# Nanobody design against an ArsR/SmtB family transcription factor

Target, an ArsR/SmtB family transcription factor from the Terrabacteria group: MEIASEIFRMLSDPTRIRIILALRMGELSVNHIADIVDKSPAAVSQHLAKMRLGKLVEARRHGTTMFYTLADEHATHLVTEAVFQAEHALDDAPRHHAIEHAAE

Starting nanobody, numbered sequentially along the chain: QVQLVESGGGLVRTGGSLRLSCAASGSISSNYAMKWYRQAPGLQREWIATILSSGSTIYASSVEGRFTGSRENEETVYLYLNNLEPEDTAVYYCEVMPLYGPESYWGQGTQVTVSS

Predicted complex (target, then binder):
């Protein structure tokens, strides 16, 4: 699937991952995002332009400032799963329950 | 674990002012947002302000110009409520959202009541 491949290609960049995580905080301007991800506003703006074309983010104008929000629930979920995978691996409840099952 | 305590709520007349505070305790990552919400009875919880770890602030249009957020330090933020109206009556909540954590943490809320 070429569309799915393009999504993964878009998500393989560490800065774009950080932008997605930052936008979980809410609607943000380029300058807010740049502050959070510790990159220049110009670099962030270039990433946002590509992410907007890929439908990962939406933009809204408020006065002279553009604000961004997450537009793709599934792509966002892929990012959070990839970043927070360690919590999933640390879920001992199923393995602990299986051990106690053997004792019953 | 992070515990949040809001304070500074109370009863105030229309046109009055209050300062709310949100203090976090426990382990907090260095890159997080502290967010203010409010919920009036029978309504959905409304986001009203975000204060970034840098001290930068973002406001909902409903409160822009009347409310001012500030950060005292890594663990404490304030929300200054000015020119209060009866419509501002709600329970005000603080949320801490870590950039690299999956979970947000919430306080129990502080009541603000604005009388005519």
């Amino acid at each position: 699937m070429e569309i799915a491949s393009e999504i993964f290609r878009m998500l393989s960049d560490p800065t774009r991952i950080r932008i997605i995580l930052a936008l979980r905080m809410g609607e943000l301007s380029v300058n807010h995002i740049a502050d959070i991800v510790d990159k220049s506003p110009a670099a962030v703006s270039q990433h946002l332009a590509k992410m907007r074309l890929g439908k990962l983010v939406e933009a809204r104008r408020h006065g002279t400032t553009m604000f961004y929000t997450l537009a793709d629930e599934h792509a966002t979920h892929l990012v959070t799963e990839a970043v927070f995978q360690a919590e999933h691996a640390l879920d001992d409840a199923p393995r602990h329950h299986a051990i106690e099952h053997a004792a019953e | 674990q992070v515990q949040l305590v809001e304070s500074g709520g109370g009863l105030v007349r229309t046109g009055g002012s209050l300062r709310l505070s949100c203090a976090a305790s426990g382990s907090i990552s260095s890159n997080y947002a502290m967010k203010w919400y409010r919920q009036a009875p029978g309504l959905q919880r409304e986001w009203i302000a975000t204060i970034l770890s840098s001290g930068s602030t973002i406001y909902a249009s409903s409160v822009e110009g009347r409310f001012t957020g500030s950060r005292e330090n890594e663990e404490t933020v304030y929300l200054y409520l000015n020119n209060l109206e009866p419509e501002d009556t709600a329970v005000y909540y603080c949320e801490v959202m870590p950039l690299y954590g999956p979970e947000s943490y919430w306080g129990q809320g502080t009541q603000v009541t604005v009388s005519s």

All structures and binding outcomes here were computed, and none was measured.

Candidate 1. L52S, in CDR2, made predicted binding much weaker. In the parent, the starting nanobody, Leu52 packed against the target's helical residues His32 and Ile36. With serine, no reliable pose was found. A small polar side chain probably could not cover the surface that leucine had filled.

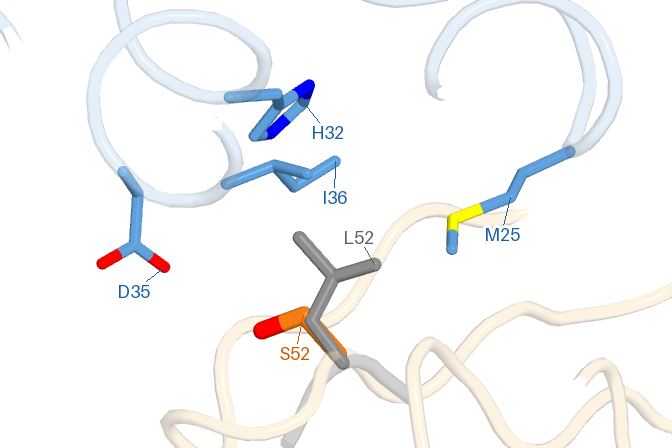
L52S laid onto the parent's pose near target Met25, His32, Asp35 and Ile36, with the old side chain gray, the new one orange and target residues blue. Each close-up shows one of several predicted models, with close polar atoms joined by dashes; the text goes by what most predictions agree on, which may be fewer bonds.

Candidate 2. P98N, in CDR3, ranked worse. Pro98 had only grazed the target's Met25, and the asparagine variant could not be placed with confidence. So faint a contact explains little, though a polar amide may have suited this part of the loop poorly.

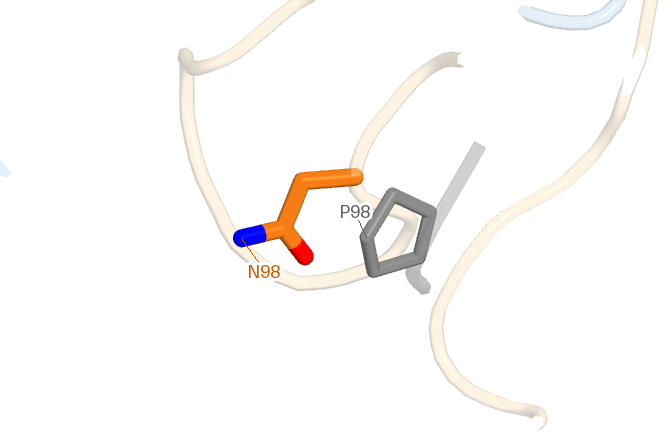
P98N, with no target residue close enough to be drawn.

Candidate 3. T50I, in CDR2, was expected to hurt binding. Thr50 had made light contact with the target's Met25, and isoleucine left the pose uncertain. Although a hydrophobic group might seem a good neighbor for methionine, the extra bulk or the loss of the hydroxyl may have outweighed that.

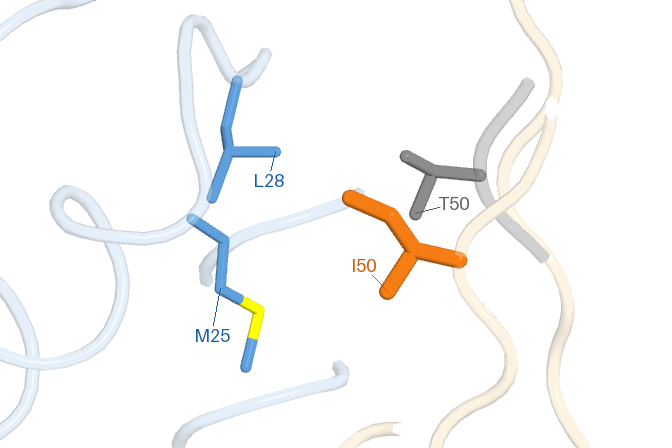
T50I beside target Met25 and Leu28.

Candidate 4. A33L, in CDR1, gave a poorer predicted binder. Ala33 had packed directly against the target's Met25, whereas the leucine variant had no dependable pose. Alanine's methyl group may already have filled the available space.

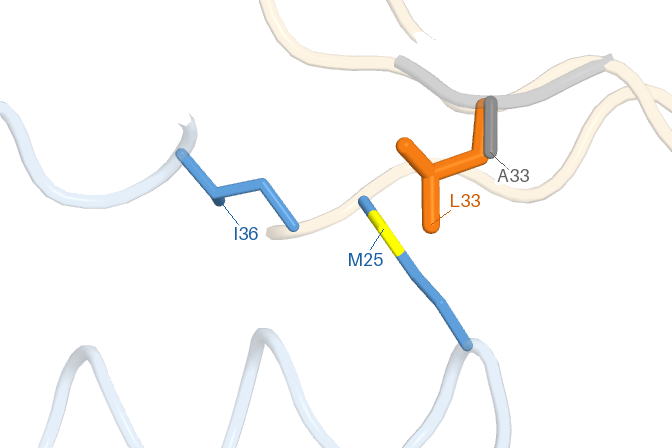
A33L laid onto the parent's pose near target Met25 and Ile36.

Candidate 5. L52Q ranked far worse. Leucine's packing against the target's His32 and Ile36 gave way to an uncertain pose. Glutamine is much closer to leucine in size than serine is, which suggested that this CDR2 position needed nonpolar character as well as reach.

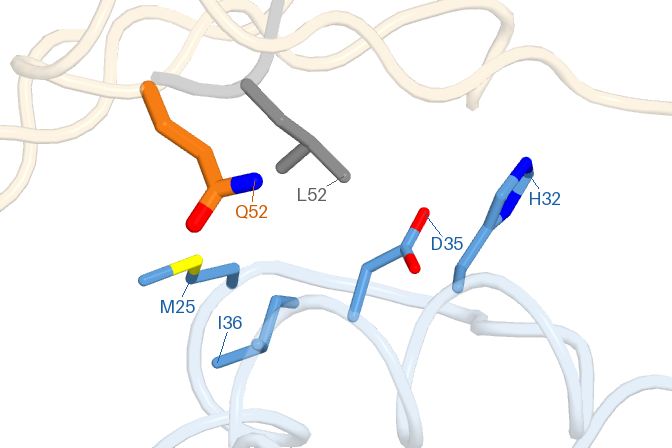
L52Q among target Met25, His32, Asp35 and Ile36.

Candidate 6. With I58N, in CDR2, predicted binding was weaker. Ile58 had rested against the target's His32, and the asparagine variant did not dock convincingly. Trading a branched hydrocarbon for an amide probably removed useful packing against the histidine ring.

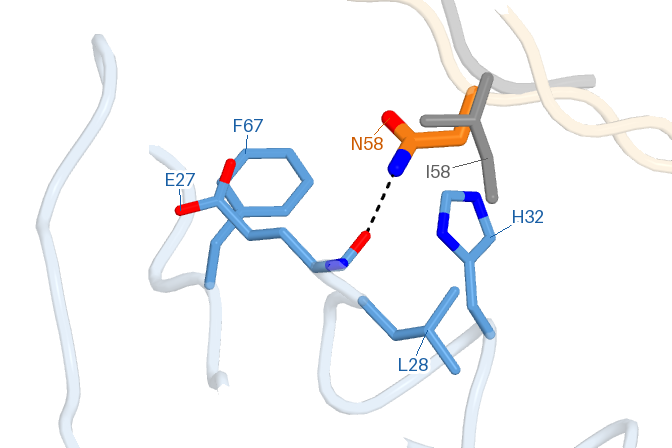
I58N near target Glu27, Leu28, His32 and Phe67.

Candidate 7. I58Y was a poorer predicted binder than the parent. Tyrosine can stack on histidine, but no trustworthy pose emerged to replace isoleucine's contact with the target's His32. Together with the asparagine result, this suggested a preference for a compact aliphatic side chain.

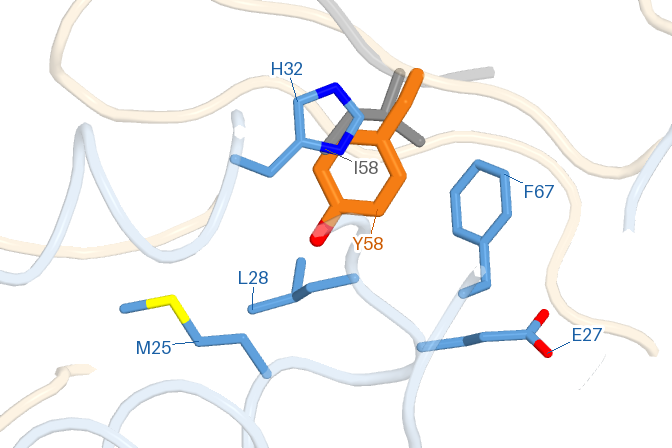
I58Y near target Met25, Glu27, Leu28, His32 and Phe67.

Candidate 8. L99N, in CDR3, was expected to hurt. Leu99 had sat in a hydrophobic patch formed by the target's Leu21, Ala22, Met25 and Ile36, and the variant's placement was unreliable. Asparagine has a similar shape, but burying its amide among those side chains would probably leave it short of hydrogen-bond partners.

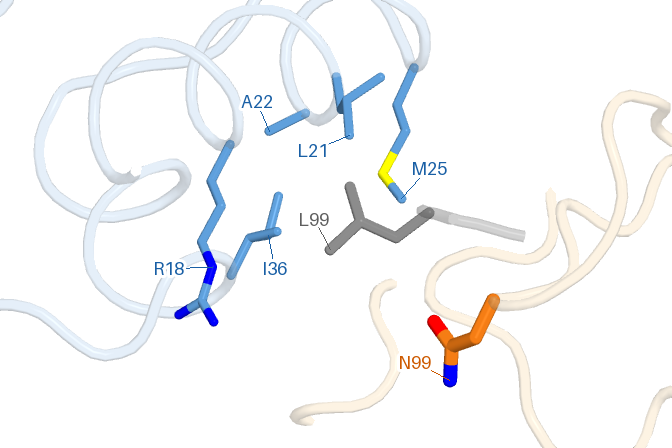
L99N laid onto the parent's pose near target Arg18, Leu21, Ala22, Met25 and Ile36.

Candidate 9. S56T, in CDR2, left predicted binding about the same and was not kept. Ser56 had no steady contact with the target, while threonine brushed His32 and Asp35. Elsewhere, the nanobody's Tyr100 gained packing against target Val83, and its Leu99 lost packing against target Met25. These differences may have offset one another.

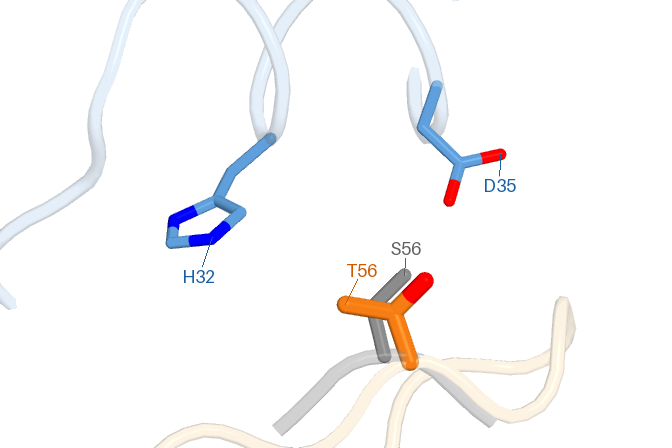
S56T beside target His32 and Asp35.

Candidate 10. L52H made a much poorer predicted binder. Where leucine had lain against the target's His32 and Ile36, histidine yielded no credible pose. Its flat, polar ring was probably a poor substitute for a hydrocarbon, in line with the serine and glutamine results.

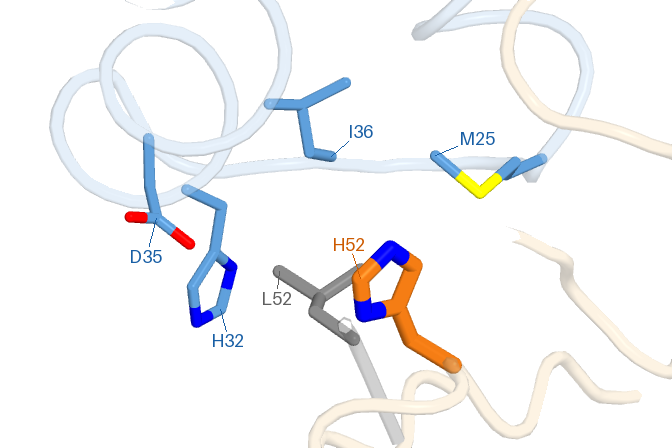
L52H among target Met25, His32, Asp35 and Ile36.

Candidate 11. S54Y, in CDR2, ranked worse. Ser54 had formed a hydrogen bond with the target's Asp35, and the tyrosine variant had no well-defined pose. Tyrosine also carries a hydroxyl, but holds it much farther from the backbone, probably too far to make the same bond.

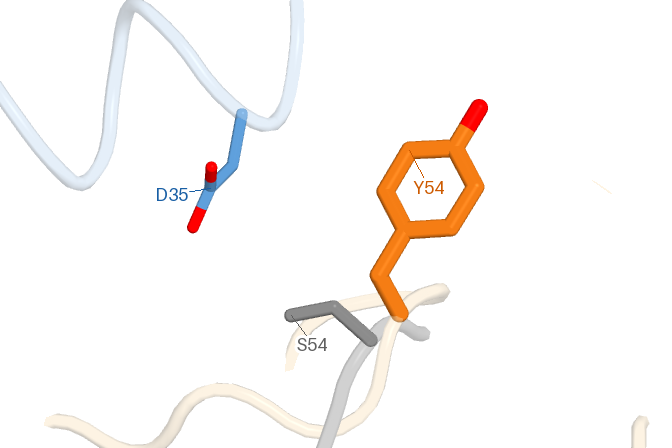
S54Y beside target Asp35.

Candidate 12. P98F, in CDR3, made predicted binding stronger, and this design became the parent. Proline had grazed the target's Met25, and phenylalanine lightly touched both Arg24 and Met25. That small addition did not clearly explain the gain. Removing proline's backbone constraint was unlikely to be the whole reason, since asparagine had done so too, and a large nonpolar side chain may have helped the loop settle.

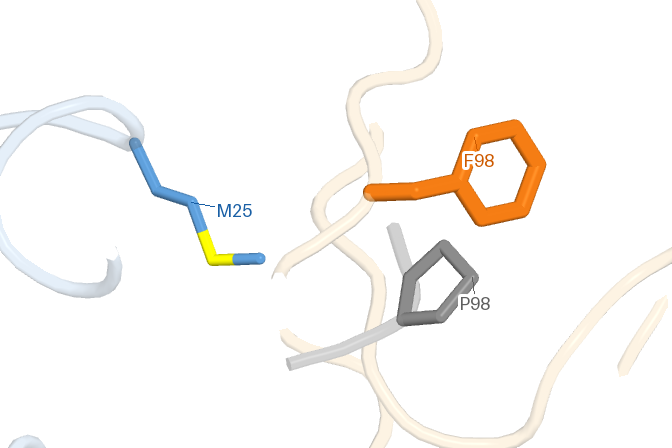
P98F beside target Met25.

Candidate 13. P102L, in CDR3, was expected to hurt binding. Pro102 had packed against the target's Phe84. Leucine reached Thr80 and Val83 as well as Phe84, but the pose shifted. Proline's rigid ring may have held the loop in an arrangement worth more than the added packing.

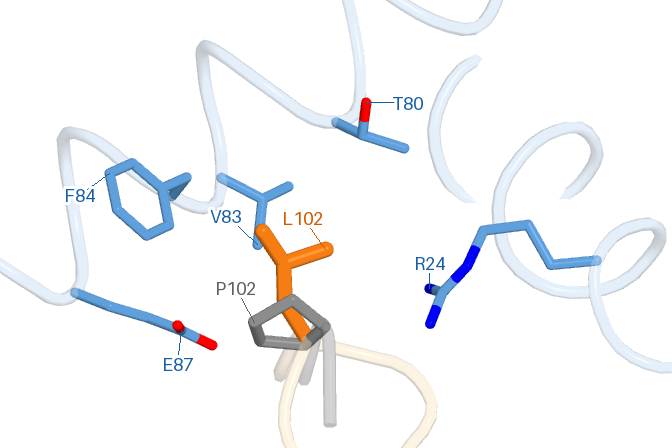
P102L near target Arg24, Thr80, Val83, Phe84 and Glu87.

Candidate 14. T50S ranked worse than the parent. Threonine's light touch on the target's Met25 became a hydrogen bond from serine to that residue's backbone, and the nanobody shifted. Its Lys35 gained a hydrogen bond to the target's Arg24 backbone and packing against Met25, and its Trp47 met target Gly26. However, its Ile58 came away from target His32. Since both a larger and a smaller residue had fared worse, threonine may have been the size that seated CDR2 best.

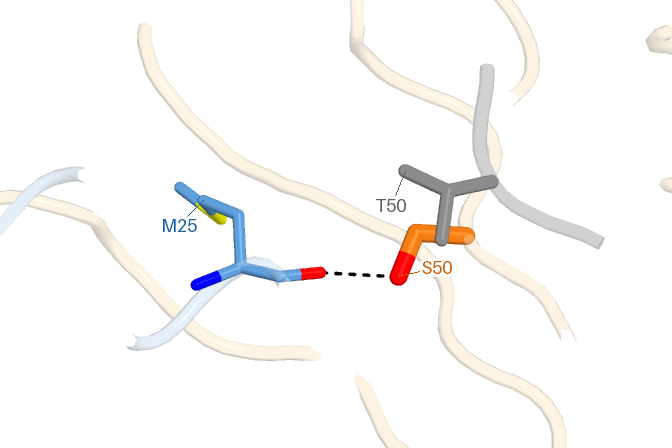
T50S beside target Met25.

Candidate 15. G101R, in CDR3, gave a better predicted binder and was carried forward with P98F. The backbone of Gly101 had formed a hydrogen bond with the target's Arg24, whereas arginine only skimmed Arg24 and Phe84. These contacts did not account for the improvement. Arginine may have stiffened the loop or been attracted to the target's nearby Glu87, although no salt bridge was seen.

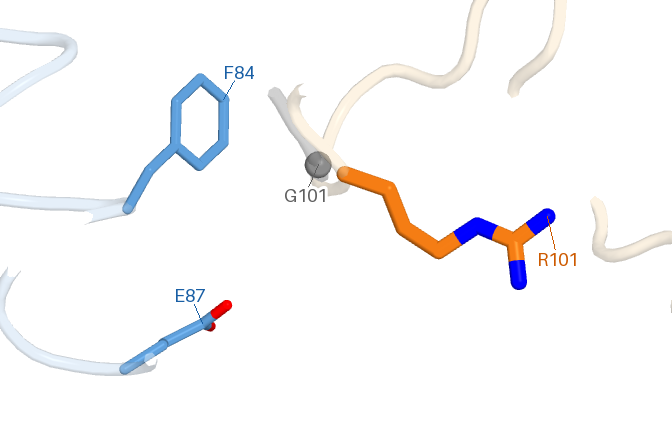
G101R near target Phe84 and Glu87.

Candidate 16. L52H, now made on the parent carrying P98F and G101R, again weakened predicted binding. This time a pose held, in which histidine kept leucine's packing against the target's Ile36 but lost that against His32. The backbone of the nanobody's Arg101 gained a hydrogen bond to target Arg24. The altered CDR3 may have cushioned the loss, but leucine still ranked better.

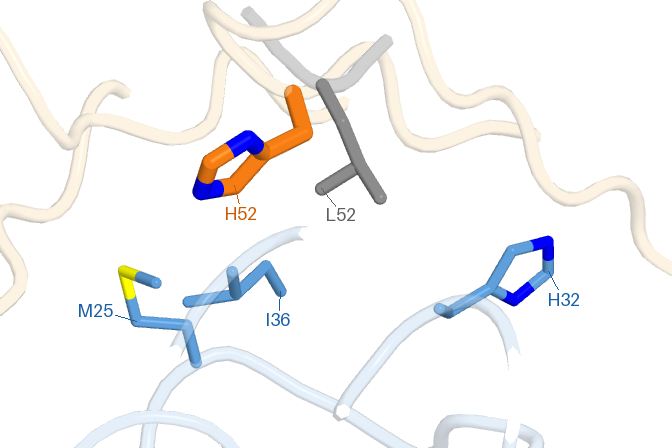
L52H near target Met25, His32 and Ile36.

Candidate 17. Y32N, in CDR1, was expected to help and was kept. Both tyrosine and asparagine made only marginal contact with the target's Met25, while the backbone of the nanobody's Arg101 gained a hydrogen bond to target Arg24. The effect was perhaps indirect, with the smaller residue leaving CDR3 room to settle. The same bond had appeared in candidate 16, so it did not guarantee a better rank.

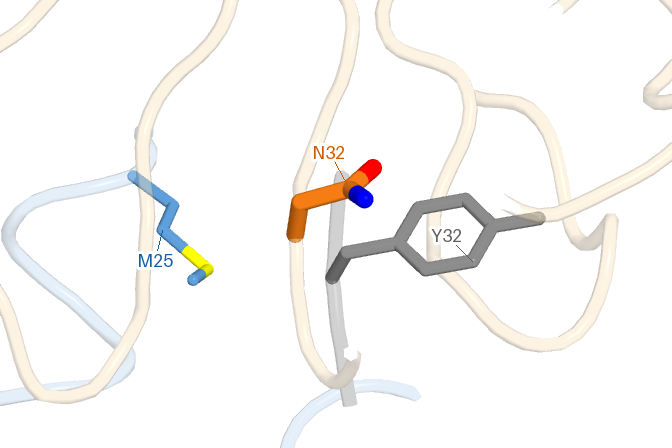
Y32N beside target Met25.

The best design combined Y32N, P98F and G101R. It ranked far better than the starting nanobody, and its predicted interface was moderately confident.

Final nanobody: QVQLVESGGGLVRTGGSLRLSCAASGSISSNNAMKWYRQAPGLQREWIATILSSGSTIYASSVEGRFTGSRENEETVYLYLNNLEPEDTAVYYCEVMFLYRPESYWGQGTQVTVSS

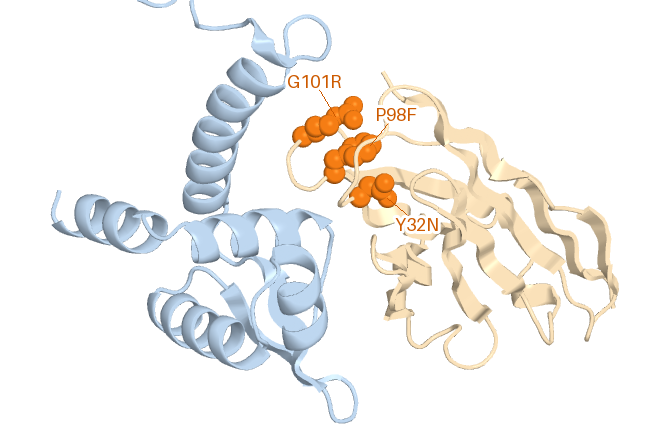
The final complex, with the target pale blue, the nanobody pale orange and the side chains that differ from the start shown as orange spheres.

The predictions favored a binder that covered the helical surface around the target's Met25 with closely fitted nonpolar side chains. In the final model, the nanobody's Leu99 packed against target Leu21, Ala22, Met25 and Ile36, and its Ala33 and Met97 also packed against Met25. In CDR2, Leu52 covered target His32 and Ile36, while Ile58 supported the His32 contact. Leucine at position 52 was the clearest preference, since every replacement ranked worse.

Polar contacts surrounded this core. The nanobody's Ser54 formed a hydrogen bond with target Asp35, its Lys35 with the backbone of target Met25, and its Tyr100 with target Arg18, while also packing against Leu21. The backbones of Phe98, Arg101 and Pro102 in CDR3 all bonded to target Arg24, and Pro102 packed against target Phe84.

The predicted gains came from phenylalanine at nanobody position 98, arginine at 101 and asparagine at 32, none of which had been a main packing position. The predictions favored keeping Thr50 and Pro102, and avoiding polar replacements at 52, 58, 98 and 99 and bulky ones at 33, 54 and 58. Extra contacts did not help in either candidate whose pose shifted to make them.